Editing a minibinder against an RBP11-like RNA polymerase subunit

The target was a DNA-directed RNA polymerase RBP11-like dimerisation domain-containing protein: MTMNNDELREEFPRLKRVNEYQVSIGNEDHTLMNILRYSINKKCEDVEYCGYTIPHPSEQISLFNVQFRESYKQNSENVYAALIEGLEGVEMIGKRLLEEIENFNK

The starting design was a minibinder of 79 residues: SEDAAIDEVERRMLRIIEALAEEIEAAEEELDDDDDDDIGKAKLRIMRIILGILLSVFELKRLIRKLKKKKDDDDDDDQ

Modelled complex:
Amino acid sequence: MTMNNDELREEFPRLKRVNEYQVSIGNEDHTLMNILRYSINKKCEDVEYCGYTIPHPSEQISLFNVQFRESYKQNSENVYAALIEGLEGVEMIGKRLLEEIENFNK
Amino acid sequence: SEDAAIDEVERRMLRIIEALAEEIEAAEEELDDDDDDDIGKAKLRIMRIILGILLSVFELKRLIRKLKKKKDDDDDDDQ
Repeated sequence: MTMNNDELREEFPRLKRVNEYQVSIGNEDHTLMNILRYSINKKCEDVEYCGYTIPHPSEQISLFNVQFRESYKQNSENVYAALIEGLEGVEMIGKRLLEEIENFNK
Repeated sequence: SEDAAIDEVERRMLRIIEALAEEIEAAEEELDDDDDDDIGKAKLRIMRIILGILLSVFELKRLIRKLKKKKDDDDDDDQ
């Protein structure tokens, strides 16, 4: 009857919808969350506020908020789109850093 | 199609991740903790951080797509 850790991980998904403007993201800390927040604020013109909290200092669960401007529909579908666009921006930053590292020779 | 475009983007990202992982593995074989090459050690540490970020981004994008599909199922009870 005892489930292994992998099965328990699947029952508690790393990414969960909380409401129309918020998701929870597990197994992440300030590193990715700060970069993602920055990326969304820079790339998503329809976003008025983007921020996150880690409610329990020792936990690895972030509550990530995306609020859109009044003229833009606030729903989870648009939050997911903003998250995707933001994550694509983080990919660009990562690729850019790799290029700079390769070019950084003595 | 949209599914084909998503698959192409994922495949390109996987190639970047795989290339970075191979470069890290090669660097780890050439460096150890006792080496004097501080620049090489710093580059290796930064590459590991970038790899972790890219892997997390890859997984989160896939999870978001699953979440979008699950929300559609929940909202569409009546069919």

The binder's second helix lay along a helical stretch of the target from Y80 to I101, lined with hydrophobic side chains and interrupted by E91 and the small G94. It also reached the target's L15 and I25 on strands and R14 and E28 in loops, while the first helix touched target E91, K95 and L98. Structures and outcomes alike were computed, with a model's assessment of the interface standing in for measured binding.

1. I39→D/K43→L changed binder residues that lay against target K106 and I101, respectively. The pair was predicted to destabilize the complex severely. L43 still reached I101, but D39 found no steady partner, and the binder's I46 lost its contact with I101. The hydrophobic packing at this end had probably loosened.

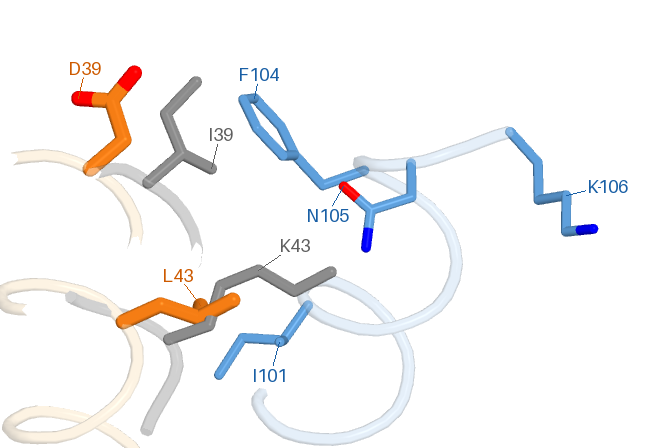
K43→L and I39→D near target I101, F104 and K106, with old side chains gray, new ones orange and target residues blue, as in all close-ups. Here and below, any dashes link polar atoms that lie close in one sampled model; the discussion ignores those that don't recur across predictions.

2. In I39→D/S56→A/I64→V, the binder's I39 had touched target K106, S56 had hydrogen-bonded to target E28, and I64 had sat among target L15, Y80, L83 and I84. This variant was predicted to bind worse. D39 again had no partner, A56 could not make the hydrogen bond, and V64 kept its neighbors with a smaller side chain. Any of these could have contributed.

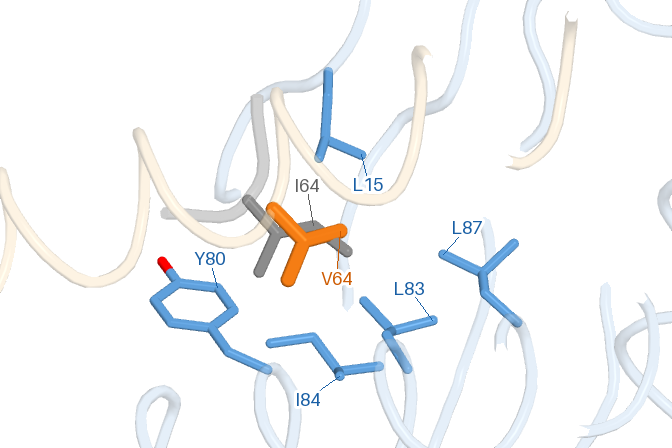
I64→V among target L15, Y80, L83 and I84.

3. I46→T/E59→R replaced an isoleucine resting on target I101 and a glutamate salt-bridged to target R14. The result was inferior by the score. T46 stayed on I101, whereas R59 made no lasting contact. A positive charge beside R14 was plausibly unfavorable, as was a polar threonine against an aliphatic surface.

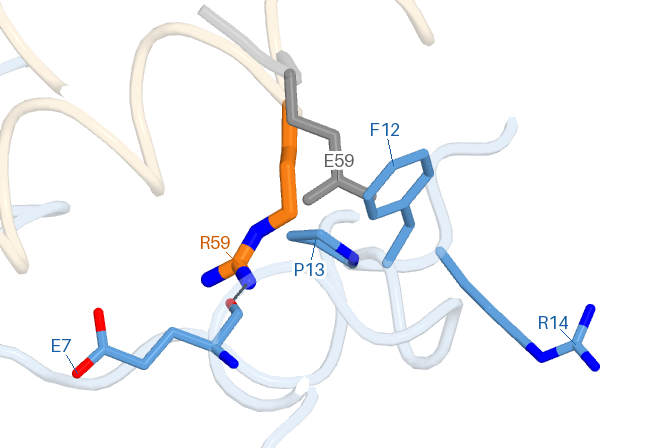
E59→R near target P13 and R14.

4. I16→A/K68→F altered the binder's contacts with target K95 and Y80, respectively. By the model, it was less likely to bind. A16 no longer reached the target, while F68 lay against Y80 and target E77. The ring apparently did not compensate for the lost contact, or was itself a poor neighbor for a carboxylate.

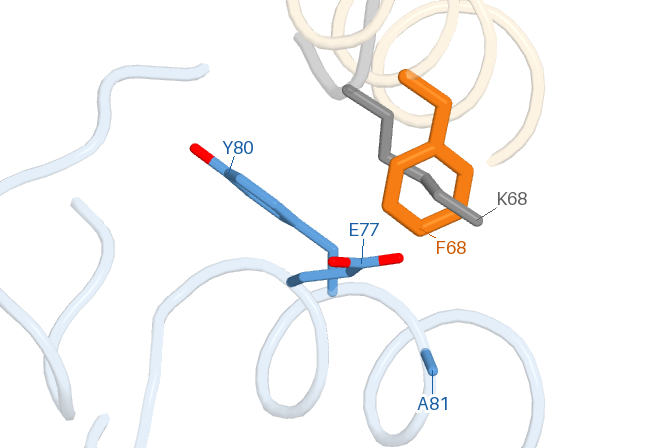
K68→F beside target E77 and Y80.

5. V57→I/K71→L enlarged a valine set against target L87, V90 and E91, and removed a lysine close to the like-charged target R17. The edits were predicted to be damaging. I57 kept the same partners and L71 gained Y80, but the binder's D72 now lay near target E77. That repulsion, or crowding at 57, may have outweighed the added packing.

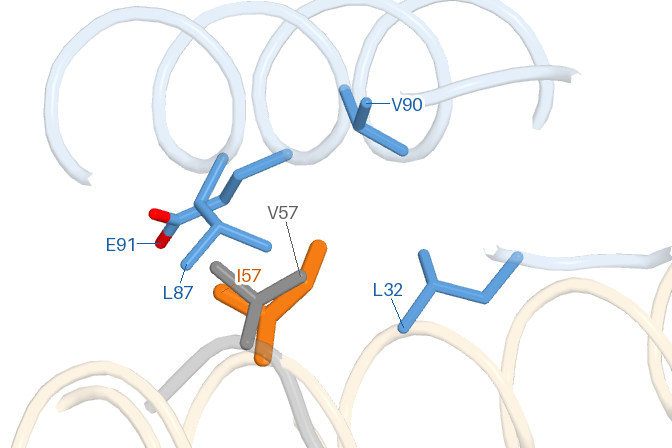
V57→I against target L87, V90 and E91.

6. L20→F/K71→E put a ring where leucine had touched target L98 and reversed the charge near target R17. The model expected weaker binding. F20 remained on L98, and E71 formed a salt bridge with R17 and a hydrogen bond to Y80. However, the binder's E59 lost target R14, so one ion pair may simply have come at the expense of another.

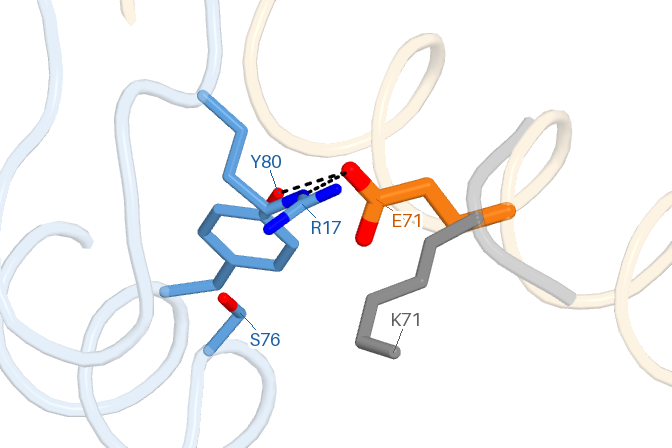
K71→E near target R17 and Y80.

7. L20→M/I46→L/K61→L changed the binder's contacts with target L98 and I101, along with a lysine that lay across target I84 and L87 and paired with E91. Predicted binding was far worse, and the model could not place the binder reliably. Losing the positive charge at 61 was one possible cause among the three edits.

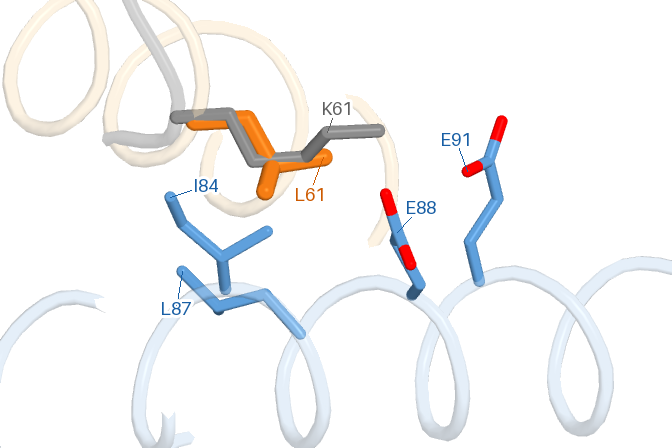
K61→L with target I84, L87, E88 and E91.

8. L63→R/I64→E introduced charges where leucine had touched target R14 and L15 and isoleucine had filled the patch formed by target L15, Y80, L83 and I84. This was predicted to be highly damaging, and no dependable pose emerged. Burying a carboxylate in that patch would be costly, and R63 may also have repelled R14.

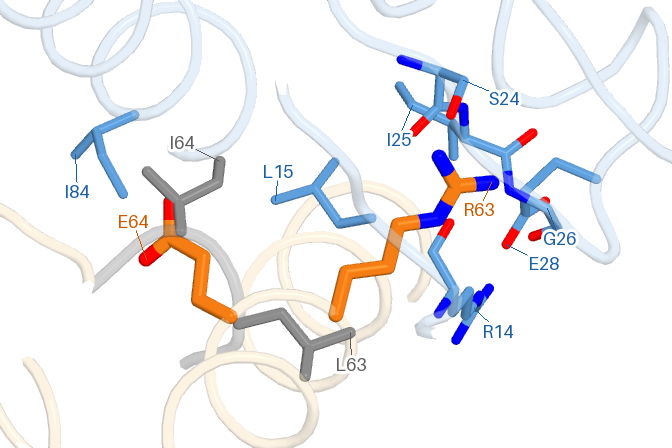
I64→E and L63→R laid onto the earlier design's pose, near target R14, L15 and I84.

9. L60→A/K61→Q shortened a leucine contacting target R14, I25 and L87, and neutralized the lysine paired with target E91. The variant was far inferior by the score, with its docking left uncertain. It had presumably given up both central hydrophobic packing and a salt bridge.

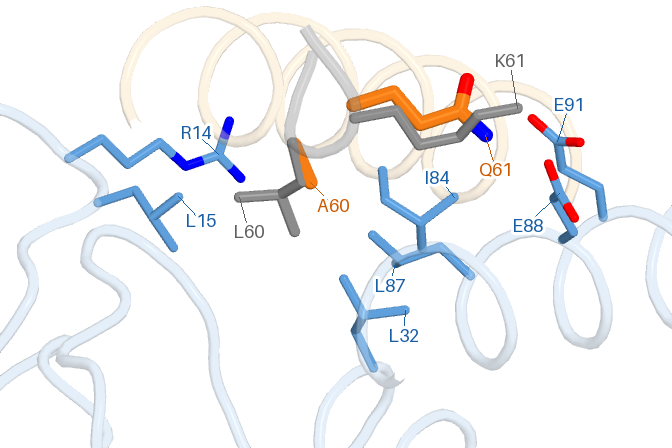
L60→A and K61→Q laid onto the earlier design's pose, near target R14, L87 and E91.

10. L54→W/L63→A enlarged a leucine resting on target E91 and trimmed the one touching target R14 and L15. The pair was predicted to stabilize the complex, and the variant became the current lead. W54 spread over target E91, G94 and K95 and hydrogen-bonded to the E91 backbone, while A63 only grazed L15. The binder's I46 also gained target L97. Glycine leaves room on a helix surface, so the indole was the likelier source of the gain, though it was not tested alone.

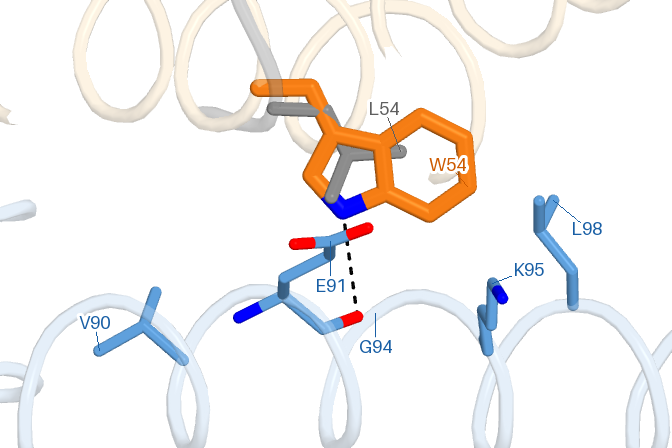
L54→W with target E91, G94 and K95.

11. I50→V/S56→R changed an isoleucine covering target G94, L97 and L98 and the serine bonded to target E28. The edits were predicted to be tolerated, with no clear gain, and were not kept. V50 lost L97, while R56 paired with target E28 and D29 and touched L32. A loss and a gain may have canceled.

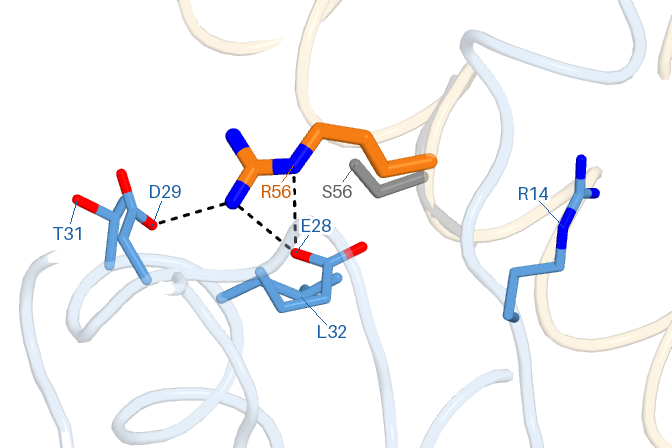
S56→R near target E28, D29 and L32.

12. I16→Q/E59→N/K61→R replaced the binder's contact with target K95 and its salt-bridging partners for target R14 and E91. This variant was predicted to bind better and took over as the current lead. Q16 hydrogen-bonded to E91, and R61 stayed on target I84 while pairing with E88. N59 touched target P13, and neither it nor the binder's L60 retained R14. The new polar contacts on the target helix plausibly outweighed those losses.

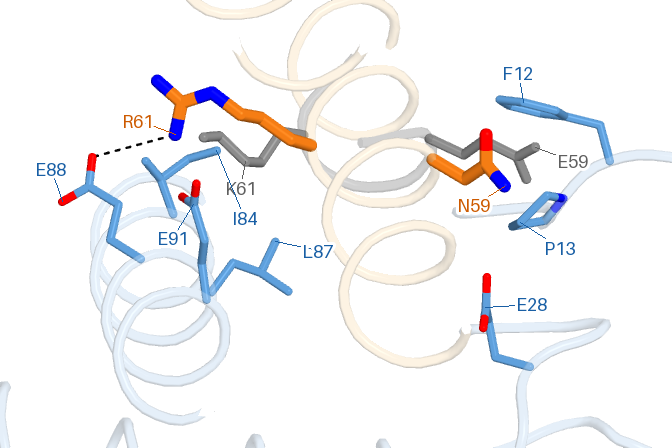
K61→R and E59→N with target P13, I84, E88 and E91.

13. I46→T/I50→L altered two isoleucines, the first on target L97 and I101, the second on target G94, L97 and L98. The model judged binding much less likely. T46 kept its partners and L50 lost L97. Since V50 had lost L97 without a net penalty, that contact alone was a weak explanation; leucine's different branching or threonine's polarity may have mattered more.

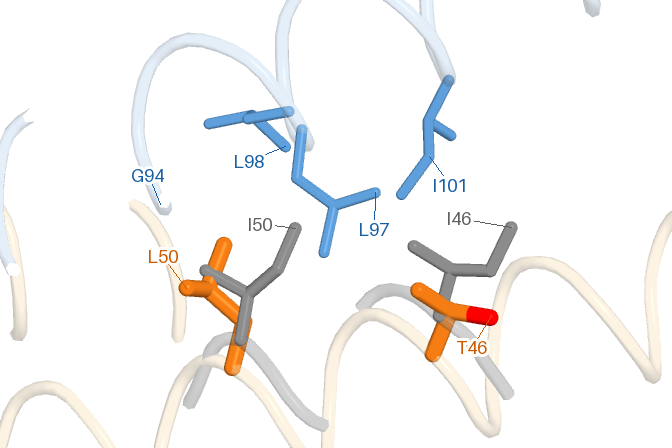
I50→L and I46→T against target G94, L97, L98 and I101.

14. I50→F/W54→E changed both binder residues covering target G94, including the tryptophan bonded to the E91 backbone. A large destabilization was predicted, and no trustworthy pose remained. Glutamate would remove the indole's packing and bring a like charge toward E91, while phenylalanine may have been too bulky at 50.

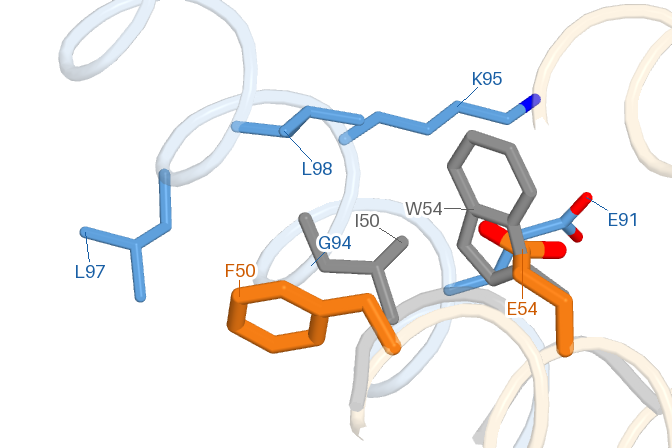
I50→F and W54→E with target E91, G94, K95 and L98.

15. N59→D/A63→M edited residues then touching target P13 and L15, respectively. Predicted binding was essentially unchanged, and the current lead stood. D59 formed a salt bridge with target R14, and M63 reached both R14 and L15. The contacts did not explain why these additions brought no benefit.

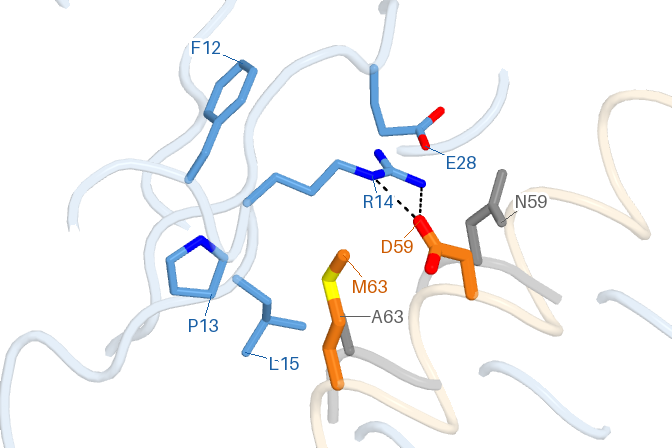
A63→M and N59→D near target P13, R14 and L15.

16. I46→R/N59→F/R61→M replaced the isoleucine on target L97 and I101, the asparagine on target P13, and the arginine paired with target E88. The combination was inferior by the score. R46 kept only I101, F59 lay on target R9 and P13, and M61 touched L87 and E88 without an ion pair. The added nonpolar contacts probably could not replace the salt bridge and the packing on L97.

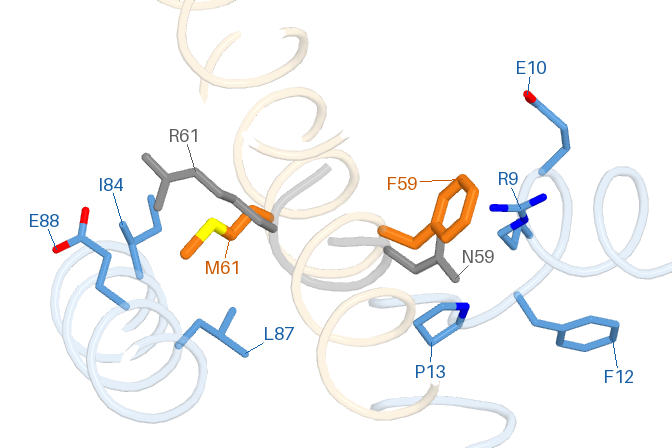
R61→M and N59→F with target R9, P13, L87 and E88.

17. M47→W/I50→Y placed aromatics where methionine had brushed target L98 and I101 and isoleucine had covered target G94, L97 and L98. The variant was predicted to bind far worse and could not be docked with confidence. Two large rings probably exceeded the space between the helices.

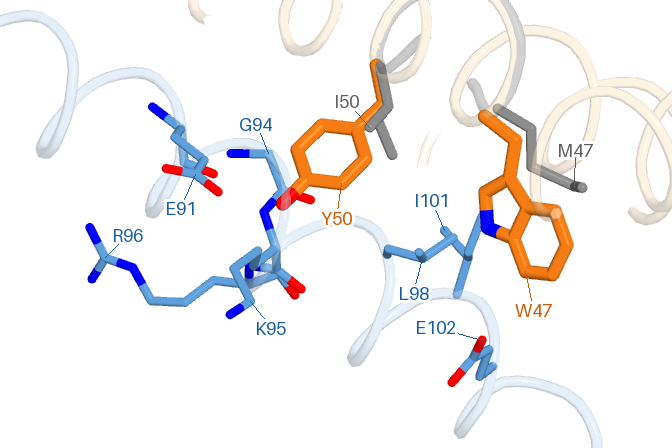
I50→Y and M47→W laid onto the earlier design's pose, near target G94, L98 and I101.

18. N59→E/D72→R restored the original glutamate at a position touching target P13 and reversed a charge that had no steady target partner. The edits were predicted to be advantageous and were kept. E59 regained its salt bridge with target R14, the binder's L60 and A63 packed against R14 too, and R61 picked up target L87. R72 still made no steady contact. Since D59 had also paired with R14 without a net gain, glutamate's extra reach or a longer-range electrostatic effect of R72 may have made the difference.

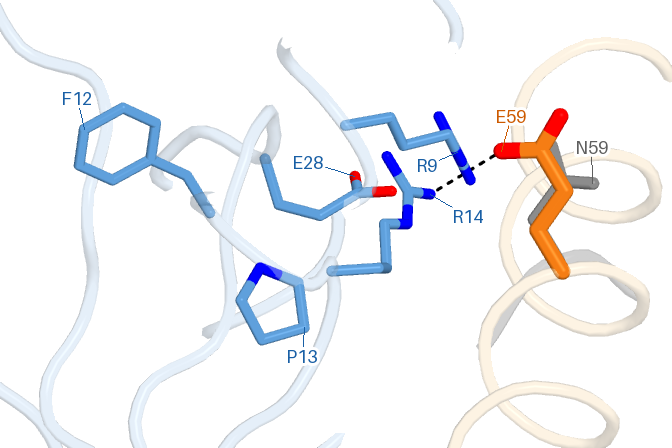
N59→E near target P13 and R14.

That last variant was the best overall. It differed from the start by I16→Q/L54→W/K61→R/L63→A/D72→R and was predicted to bind far better, with a confidently modelled interface.

Its sequence was: SEDAAIDEVERRMLRQIEALAEEIEAAEEELDDDDDDDIGKAKLRIMRIILGIWLSVFELRRAIRKLKKKKRDDDDDDQ

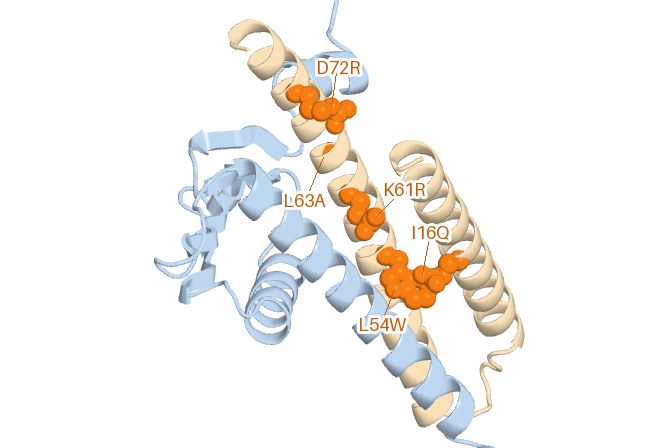
The final complex, with the target pale blue, the binder pale orange and the side chains that differ from the start as orange spheres.

Edits always came in groups, so preferences at single positions remained inferences. The predictions favored a hydrophobic stripe along the binder's second helix: I46 on target L97 and I101, a compact β-branched residue at 50 over target G94 and L98, V57 on target L87 and V90, L60 between target I25 and L87, and I64 in the patch around target Y80. The one enlargement of this stripe that was kept was W54, lying over target G94 and bonding to the E91 backbone.

Around the stripe, the predictions favored complementary polar groups: glutamate at 59 for target R14, a positive side chain at 61 for target E88 or E91, glutamine at 16 for E91, and a hydrogen-bond donor at 56 for target E28. Alanine sufficed at 63. They disfavored variants with leucine or aromatics at 50, a shortened 60, a neutral 61, a positive 59, or polar or charged replacements at 39, 46 and 64, and acid in place of W54. Added contacts alone often brought no predicted gain, so the model's preference was for intact core packing with matched charges at its rim.